The target was a response regulator transcription factor from Actinomycetes.

Target sequence: METAERLDARPLLAALRDLGTRARLDPGRRTSAPTGPFGSLTAREREVLKLVAEGRNNREIAAALFISPKTASVHVSNILAKLNVTSRTQAAALAHREGL

Starting nanobody, numbered sequentially along the chain: EVQLVESGGRLVRTGGSLRLSCAASGFTSSNGQLGWFRQAPGKEREVVAAIFTSDGSTWHADFVKGRFTISRDNAKNTVYLQMNSLKPEDTAVYYCAAGEDLDDSGLTTKTYWGQGTQVTVSS

All structures and effects described here were computed, not measured.

The first mutant combined p.Gln33Asn and p.Leu34Met in CDR1 with p.Thr111Pro in CDR3. Gln33 hydrogen-bonded to the target backbone at Ala62 and Ile67 and, like Thr111, lay against target Phe66, which Leu34 only grazed. Predicted binding was weaker. No reliable pose emerged, and the loss could not be assigned to any one edit.

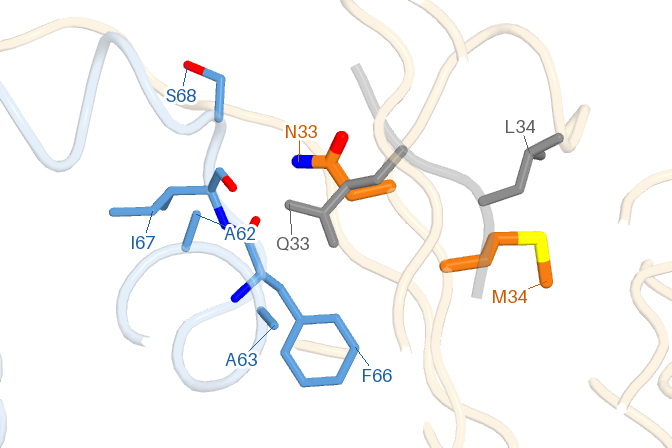
Edits p.Gln33Asn and p.Leu34Met, with old side chains gray, new ones orange, and target residues, including Ala62, Phe66 and Ile67, blue. Throughout, dashed lines are the polar contacts of just the one model drawn; the discussion ignores those that don't recur across predictions.

In CDR3, p.Gly106Asp replaced a glycine whose backbone hydrogen-bonded to target Thr71. This was predicted to be severely damaging. The nanobody could not be placed confidently, perhaps because the loop needed glycine's small size or flexibility to approach the target helix.

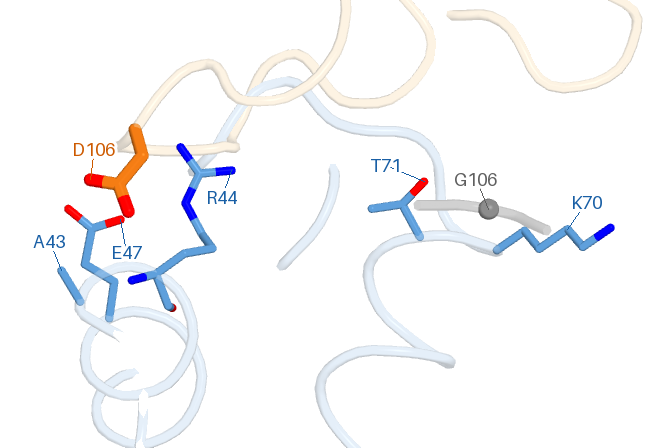
Edit p.Gly106Asp overlaid on the earlier pose, near target Lys70 and Thr71.

The CDR3 edit p.Leu102Ile altered a residue with no stable target contact. Predicted binding was essentially unchanged. Isoleucine made no lasting contact either, which probably explained the tolerance, and leucine stayed.

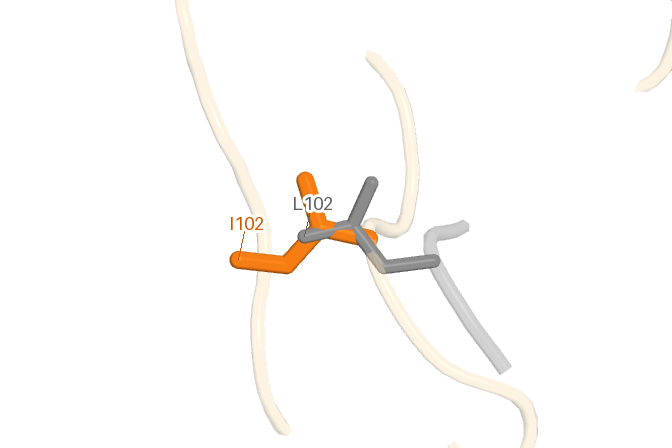
Edit p.Leu102Ile, with no target residue close enough to draw.

Nearby, p.Gly99Thr added a side chain where glycine had only brushed target Phe66. Predicted binding was stronger, and this mutant became the working design. Threonine rested against the aromatic ring, plausibly filling a gap, although binder Val47 lost contact with target Ala64, and binder Trp59 with target Glu60.

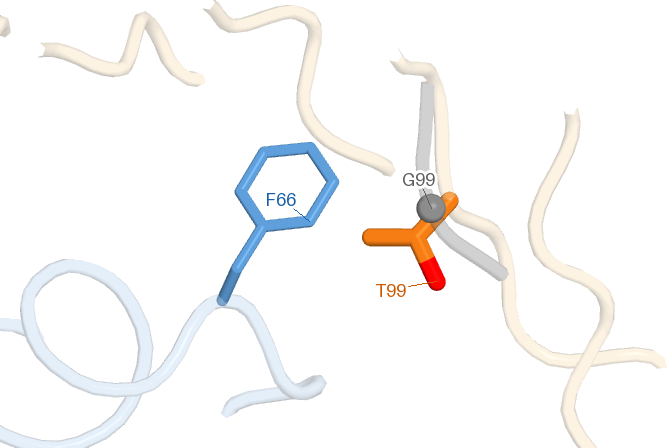
Edit p.Gly99Thr beside target Phe66.

Next came p.Asp55Lys and p.Trp59Ala in CDR2, together with p.Gly106Glu. Asp55 formed a salt bridge with target Arg59, Trp59 covered target Ala63 and Ala64, and Gly106 bonded to target Thr71. The combination made predicted binding much weaker and left no dependable pose. Charge reversal, lost hydrophobic surface and a crowded glycine site could each have contributed.

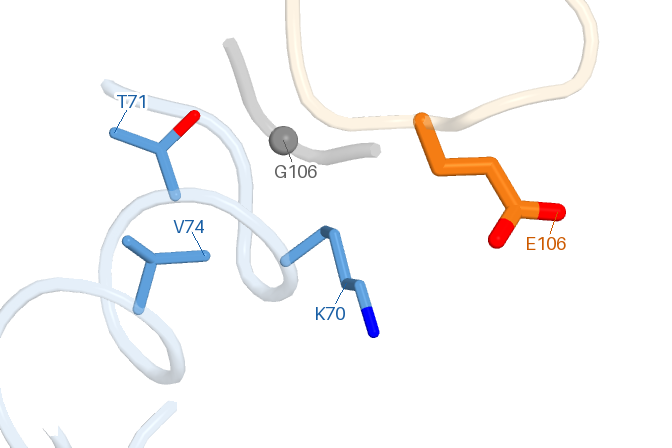
Edit p.Gly106Glu on the earlier pose, with target Lys70, Thr71 and Val74.

Another mutant carried p.Gln33Arg, p.Leu34Met and p.Asp101Glu. Gln33 held the target backbone and touched target Phe66, Leu34 skimmed that ring, and Asp101 hydrogen-bonded to target Ser68. Together they were predicted to be highly damaging. No convincing complex formed; arginine may have been too long for the glutamine site, but its effect was not isolated.

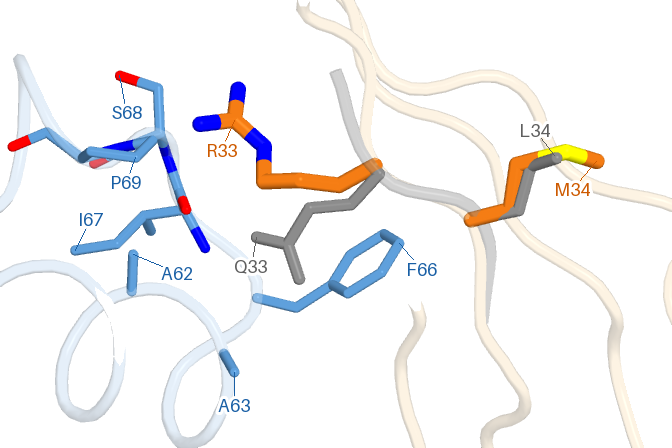
Edits p.Gln33Arg and p.Leu34Met on the earlier pose, near target Ala62, Phe66 and Ile67.

With p.Phe52Trp, a larger ring replaced the CDR2 phenylalanine nestled against target Arg59, Ala63 and Pro69. Predicted binding was far weaker. The pose became uncertain, suggesting that this site between helices could not accommodate an indole.

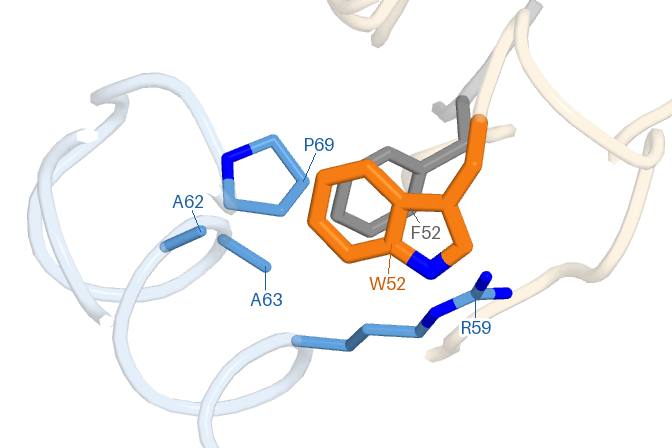
Edit p.Phe52Trp among target Arg59, Ala62, Ala63 and Pro69.

The edits p.Ser57Gly, p.Thr108His and p.Thr111Ile came together. Ser57 hydrogen-bonded to target Arg59, while neither threonine had a persistent target contact in the working design. The set was predicted to be advantageous, and all three were carried forward. Ile111 now leaned on target Phe66, Gly57 scarcely reached target Arg59, and His108 found no steady partner. Added hydrophobic cover for the ring was a plausible explanation, though the edits were not separated here.

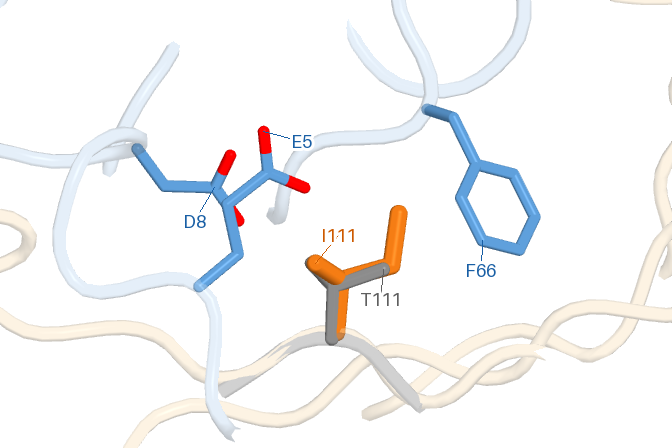
Edit p.Thr111Ile near target Glu5, Asp8 and Phe66, with the old binder laid onto the new pose.

On its own, p.Trp59Arg exchanged the aromatic surface lying over target Ala63 and Ala64 for a charged side chain. Much weaker predicted binding followed. The arginine still touched both alanines, and binder Asp104 gained a backbone hydrogen bond to target Lys70. However, the new positive charge sat near target Arg56, so repulsion probably compounded the loss of the broad ring.

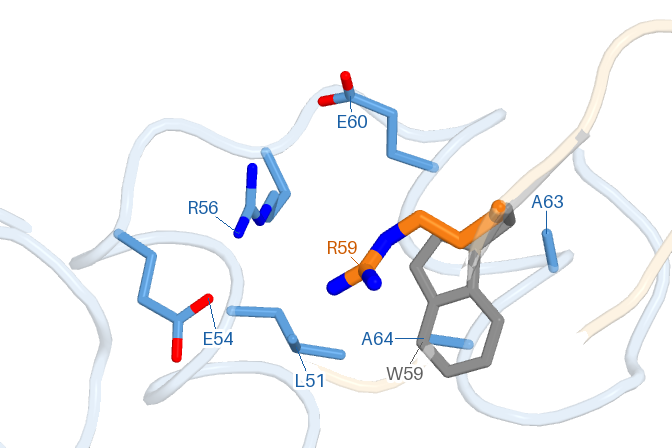
Edit p.Trp59Arg near target Arg56, Ala63 and Ala64, with the old binder superposed on the new pose.

In CDR3, p.Leu107Thr changed a residue that only lightly touched target Val74. The edit was predicted to be very damaging. Threonine had no stable contact and the pose shifted, with binder Trp59 regaining target Glu60 and binder Ala50 leaving target Phe66. Leucine may have helped position the loop, since its slight contact hardly explained so large a loss.

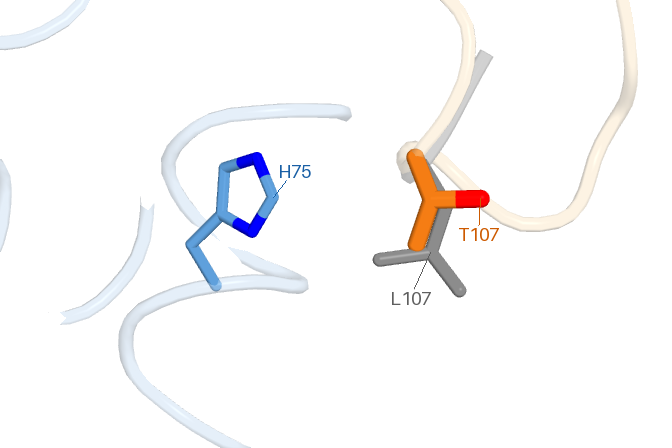
Edit p.Leu107Thr near target His75, with the old binder laid onto the new pose.

The CDR2 edit p.Ala50Tyr put an aromatic ring where a methyl group met target Phe66. Predicted binding became far weaker, with no trustworthy pose. Most likely alanine already filled the available room.

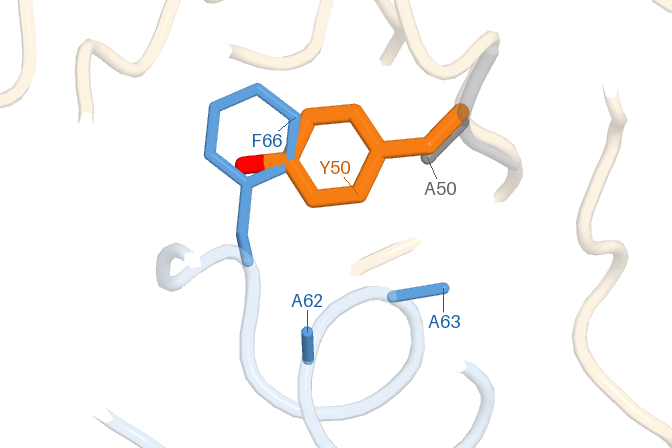
Edit p.Ala50Tyr on the earlier pose, with target Ala62, Ala63 and Phe66.

Binder position 99 changed again with p.Thr99Leu, replacing the threonine that lay against target Phe66. This gave stronger predicted binding, and leucine entered the working design. It reached both Phe66 and Ile67 of the target, suggesting that a longer nonpolar side chain suited this hydrophobic loop. As the pose shifted, binder Ala50 met target Ala63, binder Leu107 met target Lys70, and the Gly106 backbone bonded to target Ser68. These gains apparently outweighed the hydrogen bonds lost from binder Gln33 to target Ala62 and from binder Asp101 to target Ser68.

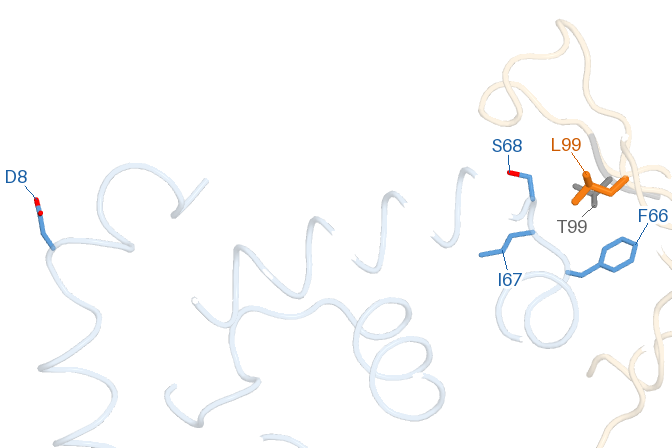
Edit p.Thr99Leu with target Phe66, Ile67 and Ser68.

The next mutant joined p.Phe52Thr, p.Ala98Asp and p.Leu107Phe. Phe52 contacted target Arg59, Ala63 and Pro69, Ala98 grazed target Phe66, and Leu107 lay along target Lys70. Predicted binding was much weaker, and no pose was reliable. Removing one ring, adding another and placing a charge near the hydrophobic patch were all possible causes.

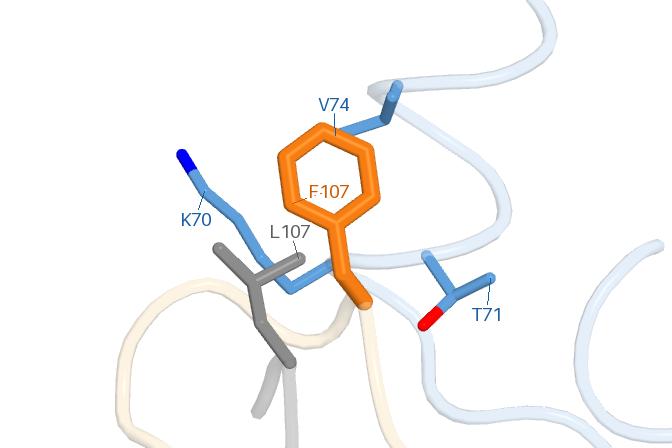
Edit p.Leu107Phe on the earlier pose, beside target Lys70, Thr71 and Val74.

The single edit p.Asp55Leu replaced the salt-bridge partner of target Arg59. It was predicted to be damaging. Leucine made no lasting target contact, consistent with a site that needed negative charge more than nonpolar bulk.

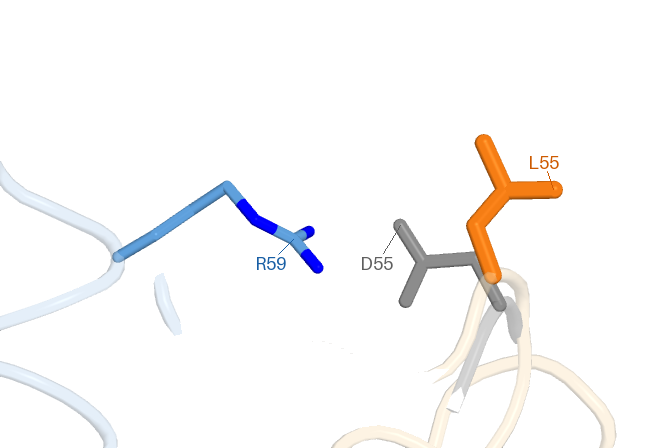
Edit p.Asp55Leu beside target Arg59.

Within CDR3, p.Ala97Val, p.Leu99Pro and p.Thr109Pro were combined. Ala97 touched target Phe66, Leu99 touched target Phe66 and Ile67, and Thr109 just reached target Ser68. The trio was predicted to be severely damaging and yielded no credible pose. The prolines may have distorted the loop, or valine may have crowded the ring.

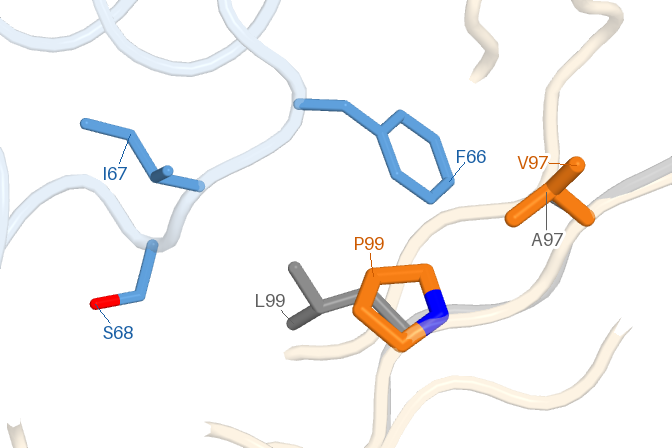
Edits p.Leu99Pro and p.Ala97Val on the earlier pose, with target Phe66, Ile67 and Ser68.

The pair p.Gln33Asn and p.Leu34Met returned, now with p.Ile111Thr. Gln33 bonded to the backbone of target Ile67 and, with Ile111, flanked target Phe66, which Leu34 merely brushed. Predicted binding came out weaker. Asn33 and Met34 preserved their predecessors' contacts, but Thr111 scarcely reached the ring. Binder Leu99 and Asp101 gained contacts with target Ser68, while binder Gly106 lost its bond there and binder Leu107 left target Lys70. Reduced packing at position 111 was a reasonable suspect, though the CDR1 edits could also have mattered.

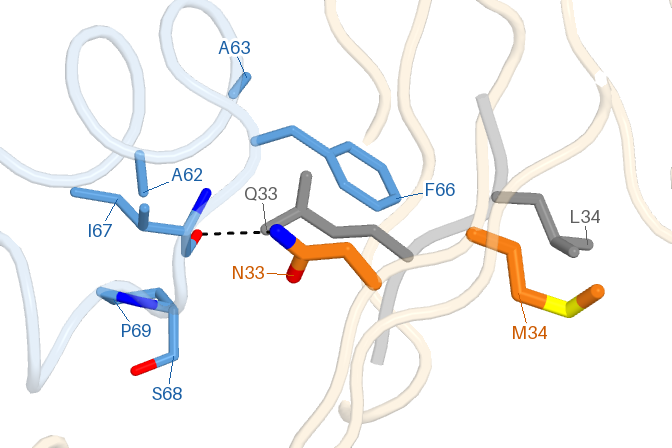
Edits p.Gln33Asn and p.Leu34Met near target Phe66, Ile67 and Ser68.

With p.Ala50Arg, a long, charged side chain replaced the alanine tucked against target Ala63 and Phe66. The result was far weaker predicted binding, without a dependable pose. As with tyrosine here, lack of space seemed the likeliest reason.

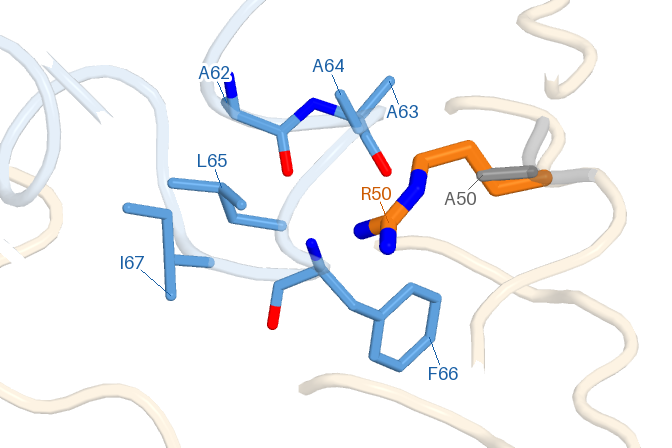
Edit p.Ala50Arg on the earlier pose, near target Ala63 and Phe66.

The best design overall carried p.Ser57Gly, p.Gly99Leu, p.Thr108His and p.Thr111Ile. Its predicted binding was much stronger than that of the starting nanobody, and its interface was modelled with moderate confidence.

Final sequence: EVQLVESGGRLVRTGGSLRLSCAASGFTSSNGQLGWFRQAPGKEREVVAAIFTSDGGTWHADFVKGRFTISRDNAKNTVYLQMNSLKPEDTAVYYCAALEDLDDSGLHTKIYWGQGTQVTVSS

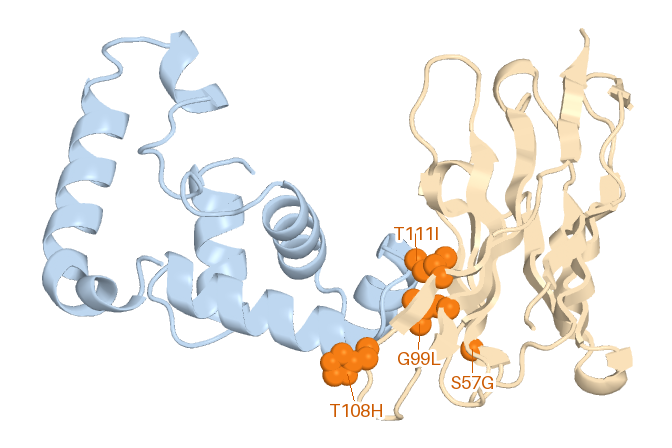
The final complex, with the target pale blue, the binder pale orange and side chains that differ from the start as orange spheres.

Above all, the predictions favored a close, largely hydrophobic enclosure for target Phe66, built from binder Gln33, Phe37, Ala50, Ala97, Leu99 and Ile111. Position 99 preferred leucine to threonine or glycine, and position 111 probably benefited from isoleucine, whereas position 50 did best small. Along the adjoining target helix, they favored binder Phe52, the aromatic Trp59 over target Ala63 and Ala64, and the acidic Asp55 facing target Arg59. Binder Gln33 and Gly106 supplied hydrogen bonds, and Leu107 lay against target Lys70. The changes to avoid in the binder were bulk at position 50, a larger ring at 52, loss of the acid at 55, positive charge at 59, an acidic side chain at 106 and a small polar one at 107.